Engineer: One helical lysine in our target, an HPt domain-containing protein, sits against two aspartates and a tryptophan of the starting antibody Fv.

The target sequence is: MMDAHIPVLDEETISGIRELDGDGESELLRTLLNMFTSDTPLRIEALQKAIDNKDLAESAGVAHSLRSGSLGIGAQVLASVCAGIELHARQDNLAAAAALLPDVSAAYKEACSQLLSLL

The starting Fv is: VH: QVQLQQSGAELVKPGASVKLSCTPSGFTITNYIIQWVKQRPEQGLEWIGRIVPSSGRTKYDPKFQGKATITADTSSNTAYLQLSSLTSEDTAVYYCASPLFIPETFTIREYWGQGTTVTVSS VL: DIEMTQSPSSLGVSVGEKVTMSCKSSQNLILGNIKDSPLAWYQQKPGQSPKLLIYWASDRISGVPDRFTGTGSGTDFTLTISSVKAEDLAVYYCQQFLNPPFTFGAGTKLELK

Structure prediction before any mutation:
Amino acid sequence: MMDAHIPVLDEETISGIRELDGDGESELLRTLLNMFTSDTPLRIEALQKAIDNKDLAESAGVAHSLRSGSLGIGAQVLASVCAGIELHARQDNLAAAAALLPDVSAAYKEACSQLLSLL
Amino acid sequence: QVQLQQSGAELVKPGASVKLSCTPSGFTITNYIIQWVKQRPEQGLEWIGRIVPSSGRTKYDPKFQGKATITADTSSNTAYLQLSSLTSEDTAVYYCASPLFIPETFTIREYWGQGTTVTVSS
Amino acid sequence: DIEMTQSPSSLGVSVGEKVTMSCKSSQNLILGNIKDSPLAWYQQKPGQSPKLLIYWASDRISGVPDRFTGTGSGTDFTLTISSVKAEDLAVYYCQQFLNPPFTFGAGTKLELK
Repeated sequence: MMDAHIPVLDEETISGIRELDGDGESELLRTLLNMFTSDTPLRIEALQKAIDNKDLAESAGVAHSLRSGSLGIGAQVLASVCAGIELHARQDNLAAAAALLPDVSAAYKEACSQLLSLL
Repeated sequence: QVQLQQSGAELVKPGASVKLSCTPSGFTITNYIIQWVKQRPEQGLEWIGRIVPSSGRTKYDPKFQGKATITADTSSNTAYLQLSSLTSEDTAVYYCASPLFIPETFTIREYWGQGTTVTVSS
Repeated sequence: DIEMTQSPSSLGVSVGEKVTMSCKSSQNLILGNIKDSPLAWYQQKPGQSPKLLIYWASDRISGVPDRFTGTGSGTDFTLTISSVKAEDLAVYYCQQFLNPPFTFGAGTKLELK
């Protein structure tokens, strides 16, 4: 059943951001969210293109970059999906990598939804 | 099975206060945002506010500032909505809701409590 | 606050009809370079809690029939039911989740003719 699941946002990372923000204004969180929403859609598009072009090295590199950016804001489910794509690309299995692209989009949107609700 | 169980119906007098509860089963509230929504009889939905139970941080619609107080008690796994200085305008059904992401299927489920009816008698 | 305006307030339909309903926001619902808008659609049947149907303007929640389609971006959004079933008779609400307060529209009631 759905009685237990992994949080979309890493609580430790979010707590760290909130402590640096102090009370009330969420300026650091807003800055990080603005960067995340500006950059990540472009990288997801680049990942899609690299996979469509069957470019193994580019696919792995963009997925790695997406994972790193995701961890920085606490988007741990997204980071996990990106790690899976990177692994598939390194194993020369772009069909499996492509199958995870909808999951990248879903995890990203949910991370944004939860970050928006924290403002 | 995941559920949000809300406390029972309340019949209260004007000027009183009431505290409604929302207790999830199947998950721990510290990991999720709990929202509260008001619905007057035969009317639409109004977002009241939300709490982040892990930190206790809240956000309210300005219309409910001073009327509503949202709290959470992590030890009892329960969120609360307190309504103060009740008037007939507060007669409504009050819902709690929480979004859950299911990583195994990459799906969103949003769970809503059954609602608690508050009736403010004249 | 972002105001959400739904039209029509009610709509009479026959089973099998295609219906559309409108939701307009007082501000652009745009978040960075994300193509989809932070807008949700809910269904509420009589005596029941609201149920989330559509997320991010066009993403159907798992288990929602494919006859439900959300479209639109920016300020103008549409929910379409391609062939109405009796079980679809409900009130439909849109909600923006860009900025708190996360406001709802007033709803569109779908009734049997």

Analyst: That is target K109, which meets VL D36, D59 and W56. Binder residues take a VH or VL label, and numbering runs sequentially along each chain, not by an antibody scheme. All structures and binding effects here are computed, and would need experiments to confirm them.

Engineer: Is VH Y111V, in CDR-H3, an upgrade?

Analyst: No, it is predicted to be more of a sidegrade. Neither tyrosine nor valine holds a steady target contact here, which may be why losing the ring matters little. The starting design remains the incumbent, our best so far.

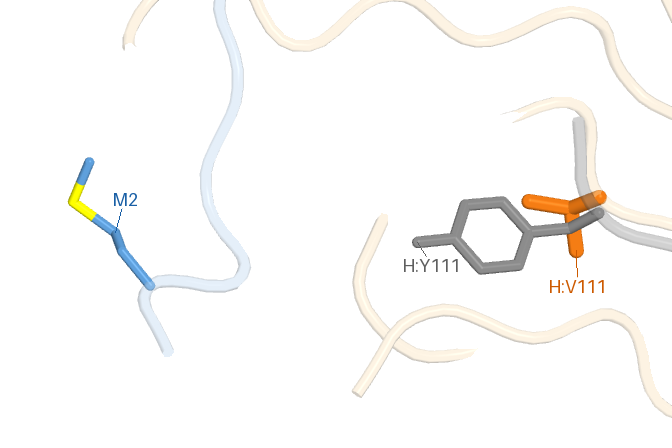
VH Y111V with target M2, showing the old side chain in gray, the new one in orange and the target in blue. Each close-up shows one of several predicted models, with close polar atoms joined by dashes; the text counts only contacts that most of the models share.

Engineer: Relative to the incumbent, does VL G32K bind more tightly or more loosely?

Analyst: Far more loosely, by prediction. This CDR-L1 glycine only grazes target T37, and with lysine the complex cannot be modelled reliably. The loop may lack room for a long side chain, or need glycine's backbone freedom.

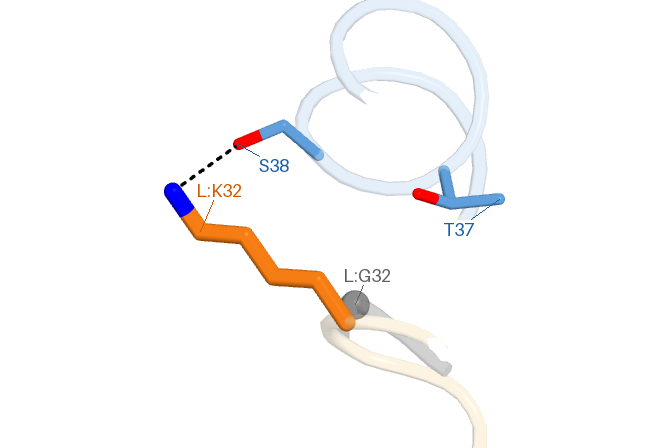
VL G32K with target T37 and S38.

Engineer: Does VH K59M hurt binding?

Analyst: Yes, it hurts predicted binding. Both residues merely brush target L119 from CDR-H2. However, VH R50 loses its hydrogen bond to that residue's backbone and VH F106 leaves target V77, so the cost may be indirect.

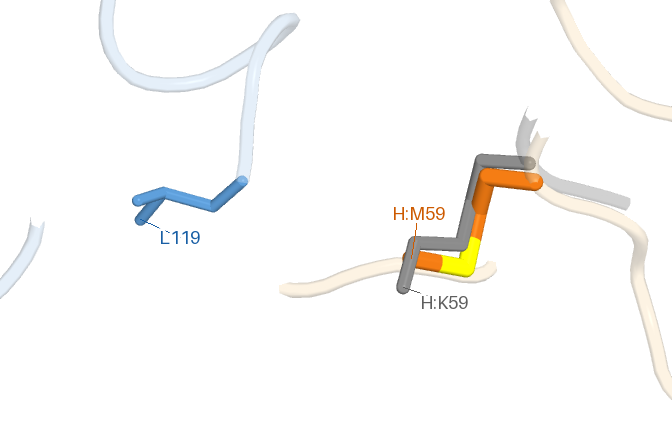
VH K59M with target L119.

Engineer: Is VH F106L an upgrade over the incumbent?

Analyst: No, it's a large predicted downgrade. The CDR-H3 phenylalanine lies against target V77, V81, D103 and A107, while the leucine variant has no dependable placement. Leucine is hydrophobic too, but probably cannot cover that patch as a broad ring does.

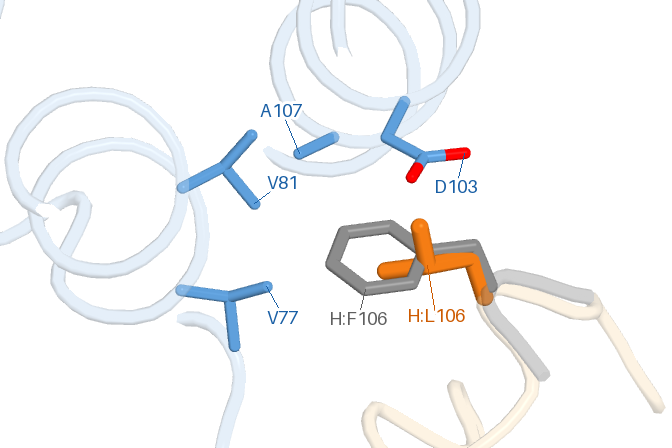
VH F106L with target V77, V81, D103 and A107.

Engineer: Is the VH I102P variant a poorer binder than the incumbent?

Analyst: Yes, it is expected to be poorer. Isoleucine rests on target M2, proline finds no steady partner, and VH F106 loses target A107. Proline's constrained backbone may distort CDR-H3.

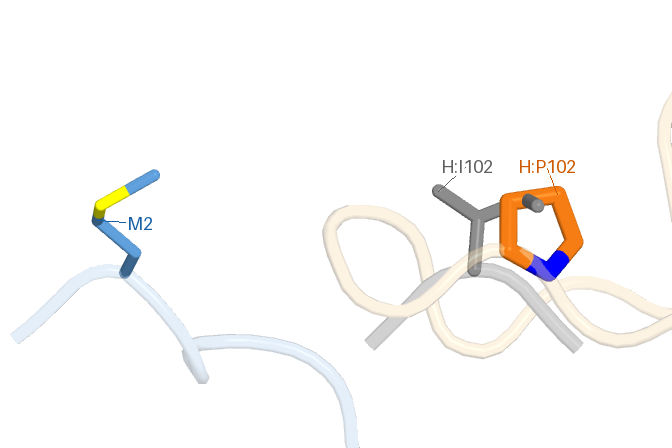
VH I102P with target M2.

Engineer: Is VL P100L an upgrade?

Analyst: Yes, a large predicted upgrade, and it becomes the incumbent. The CDR-L3 proline has no lasting contact, whereas leucine lightly reaches target L116, S117 and L119. VL F102 also gains target L116, though VH R50, V52 and F106 lose contacts. Such modest gains hardly explain the size of the effect; releasing the proline may let the loop settle better.

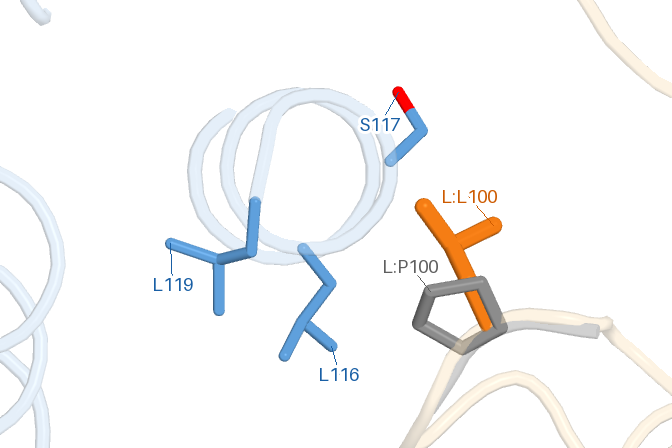
VL P100L with target L116, S117 and L119.

Engineer: Against that new incumbent, is VL G32M tighter or looser?

Analyst: Much looser, as modelled. Glycine skims target T37 and S38, and methionine leaves no trustworthy binding arrangement. With both a charged and a nonpolar replacement failing, space or backbone shape seems a likelier cause than charge.

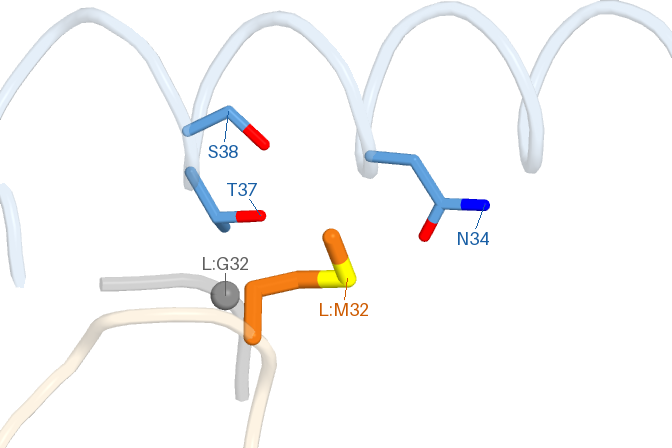
VL G32M with target N34, T37 and S38.

Engineer: Does VH R50T, in CDR-H2, hurt binding?

Analyst: No, predicted binding is essentially unchanged, so arginine stays. It hydrogen-bonds to the backbone of target S117 and L118, but sits near the similarly positive target R18. Threonine just brushes target S117, VH S54 loses its bond to target E11, and VH K59 trades a bond for packing at target L119. Relief from repulsion may offset the lost bonds.

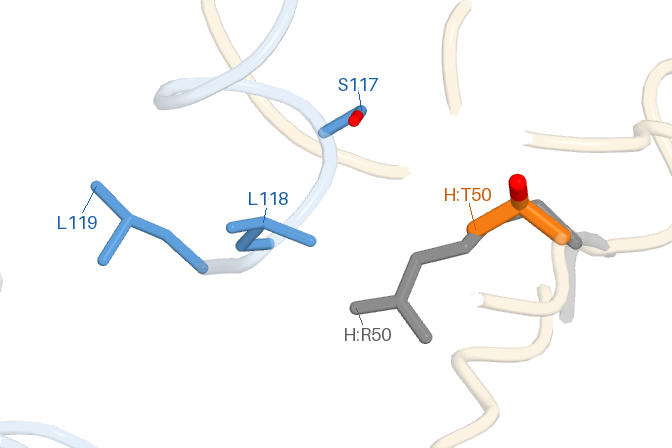
VH R50T with target S117, L118 and L119.

Engineer: Is VL F97W an upgrade over the incumbent for binding?

Analyst: No, it's a steep computed downgrade. This CDR-L3 phenylalanine touches target S113 and L116 only lightly, and tryptophan leaves the binding geometry uncertain. The larger ring may not fit, though the contacts cannot establish that.

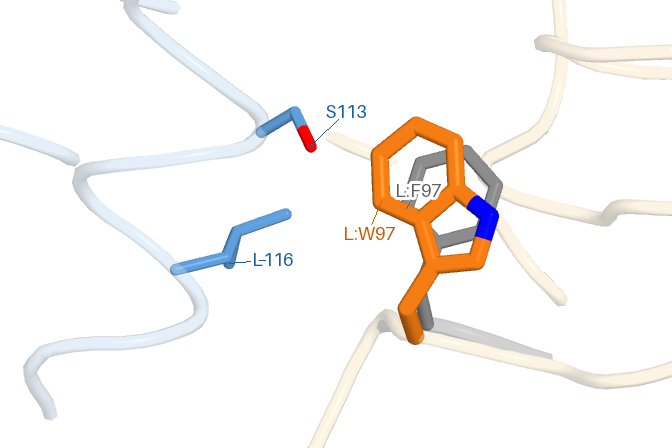
VL F97W with target S113 and L116.

Engineer: Does VH F101L make a poorer binder?

Analyst: No, an equivalent one by prediction, and it is not kept. Phenylalanine spans target V8, V77, A106 and E110 from CDR-H3. Leucine retains only target V8, and VL W56 loses its hydrogen bond to target S113. A smaller hydrophobic contact apparently suffices.

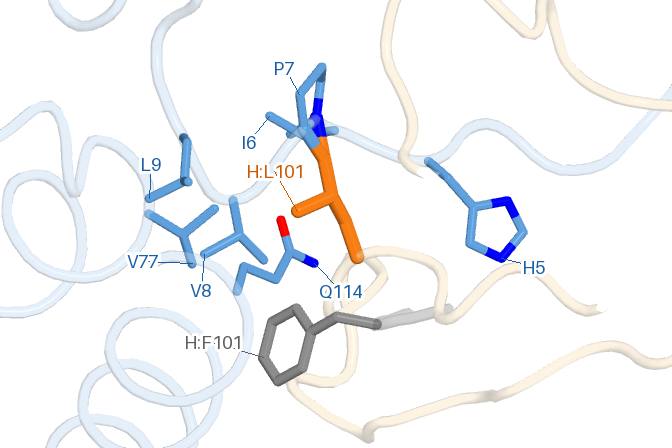
VH F101L with nearby target residues, including V8 and V77.

Engineer: Is VL L31A an upgrade?

Analyst: No, a major predicted downgrade. This CDR-L1 leucine bridges target T37 and L116, and with alanine no convincing complex emerges. A methyl group is probably too short to fill that space.

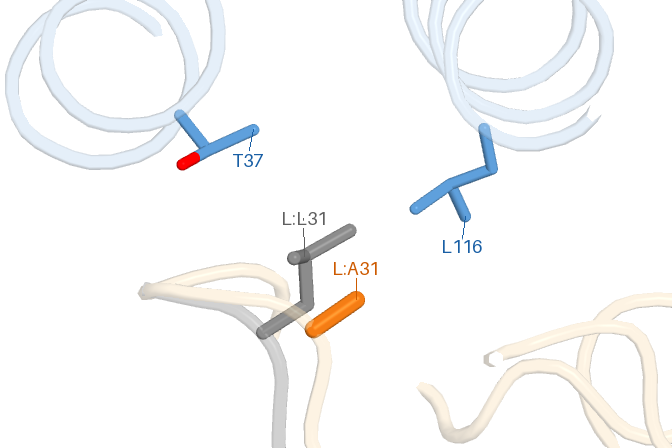
VL L31A with target T37 and L116.

Engineer: Is VH P103K a tighter or a looser binder than the incumbent?

Analyst: Tighter, by prediction, so it is carried forward with VL P100L. Proline rests only on target A4. Lysine lies along target A4, H5 and I6, bonds to the backbone of target D3, and forms a backbone-to-backbone hydrogen bond with target A4. VH V2 and Y32 gain packing on the same target loop. The benefit may come from lysine's reach and the backbone NH that proline lacks.

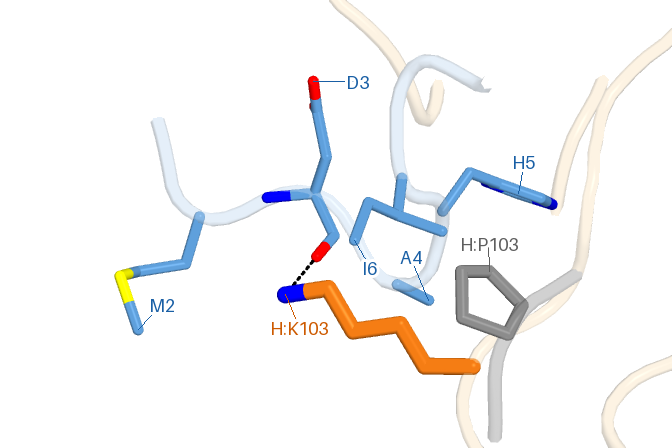
VH P103K with target M2, D3, A4, H5 and I6.

Engineer: Does VH F101Y hurt binding?

Analyst: Yes, modelled binding suffers. Tyrosine keeps the backbone bond to target I6 and packing on target V77, but loses phenylalanine's packing on target I6, V8, A106, A107 and E110. VH K103 also loses its bond to target D3, while VH P99 gains target Q114. Since leucine is tolerated in the earlier trial, the added hydroxyl may be ill-suited to this largely nonpolar pocket.

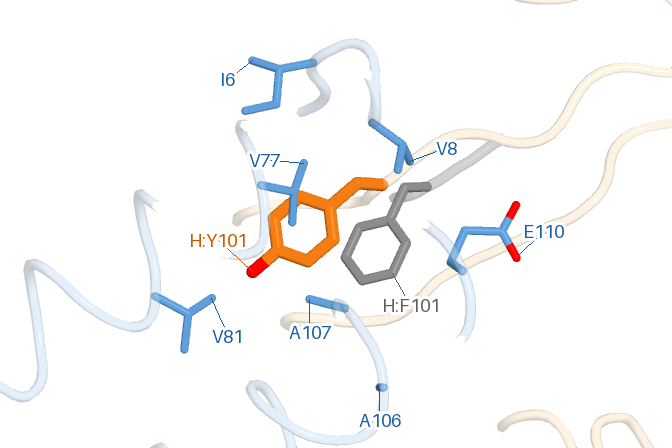
VH F101Y with target I6, V8, V77, V81, A106, A107 and E110.

Engineer: Is VL N33L an upgrade over the incumbent?

Analyst: No, it's a predicted sideways move, and asparagine stays. Both residues bond backbone-to-backbone with target T37 and lie against target S38 and P41. Leucine exchanges a hydrogen bond to target S38 for packing on target L42, and some VH contacts slip. The shared backbone bond may matter more than the side chain.

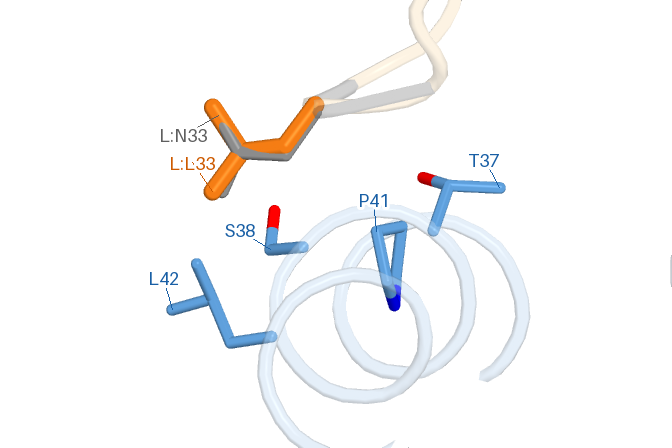
VL N33L with target T37, S38, P41 and L42.

Engineer: Is the VH I102S variant a poorer binder?

Analyst: No, it is predicted to be better, and this substitution joins the incumbent. Isoleucine now leans on target H5, whereas serine only grazes target A4 and H5. VH Y111 replaces VH V2 against that histidine. Given proline's result here, a small, flexible residue may help by letting its neighbours settle.

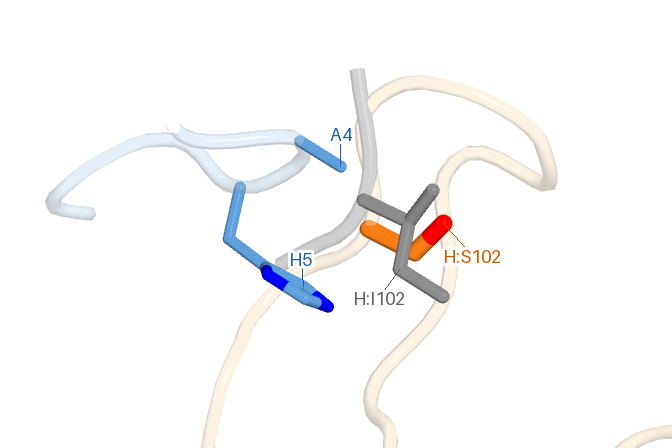
VH I102S with target A4 and H5.

Engineer: Is VH L100F, in CDR-H3, an upgrade?

Analyst: No, a computed downgrade. Phenylalanine keeps leucine's contact with target H5 and adds target D3. But VH K103 loses its bond to that aspartate, negatively charged VH E104 comes close to it, and VH Y32 leaves target I6 and P7. The extra bulk seems to disturb more than it adds.

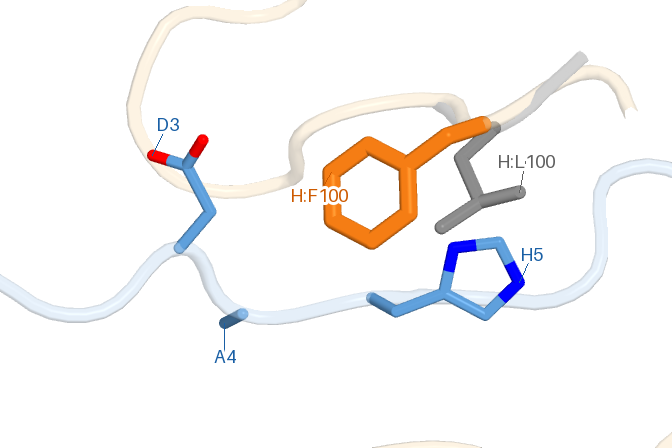
VH L100F with target D3, A4 and H5.

Engineer: Relative to the incumbent, is VL Y55N tighter or looser?

Analyst: Neither; predicted affinity is about the same, and tyrosine stays. This framework residue hydrogen-bonds to target E110 and S113, while asparagine scarcely reaches the glutamate. VH K103, VH Y111 and VL W56 also lose contacts. The contacts don't explain why these losses are tolerated.

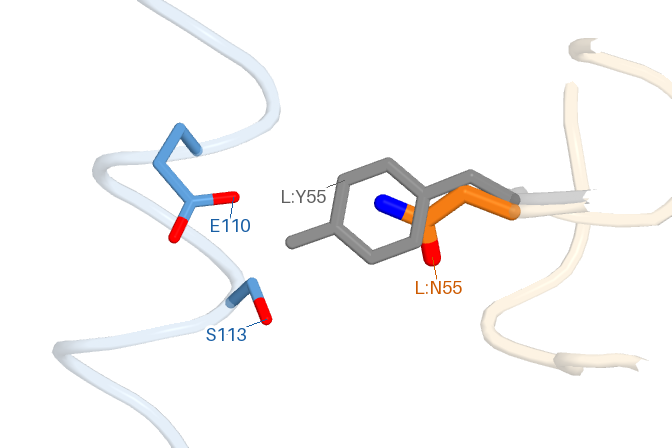
VL Y55N with target E110 and S113.

Engineer: Which design is best overall?

Analyst: The one carrying VL P100L, VH P103K and VH I102S. It is predicted to bind far better than the start, with a confidently modelled interface.

Its sequence is: VH: QVQLQQSGAELVKPGASVKLSCTPSGFTITNYIIQWVKQRPEQGLEWIGRIVPSSGRTKYDPKFQGKATITADTSSNTAYLQLSSLTSEDTAVYYCASPLFSKETFTIREYWGQGTTVTVSS VL: DIEMTQSPSSLGVSVGEKVTMSCKSSQNLILGNIKDSPLAWYQQKPGQSPKLLIYWASDRISGVPDRFTGTGSGTDFTLTISSVKAEDLAVYYCQQFLNLPFTFGAGTKLELK

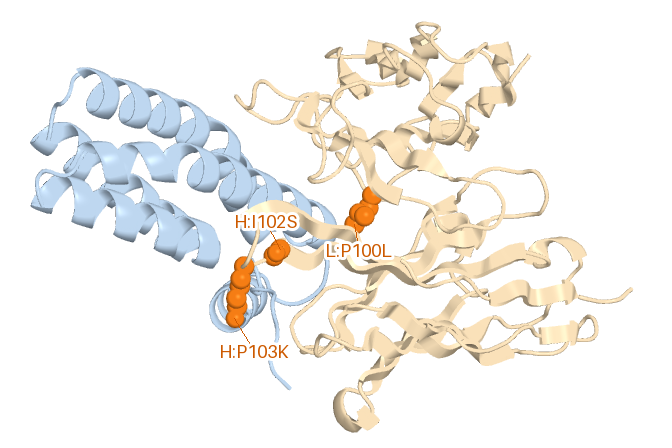
The final complex, with the target in pale blue, the binder in pale orange and the side chains that differ from the start as orange spheres.

Engineer: What does this target want from a binder?

Analyst: The predictions favor well-fitted hydrophobic side chains against its helices: phenylalanine at VH 106 over target V77 and V81, leucine at VL 31 between target T37 and L116, and leucine at VL 100 near target S117. VH 101 accepts phenylalanine or leucine. Along the target's N-terminal loop, they favor serine at VH 102 beside a lysine at VH 103 that bonds to the target backbone. The salt bridges to target K109 persist, though no trial tests them, while the side-chain hydrogen bonds of VH R50, VL N33 and VL Y55 appear individually dispensable.

They disfavor long side chains at VL 32, proline at VH 102, shrinking VL L31 or VH F106, and the added bulk of VL F97W, VH F101Y or VH L100F.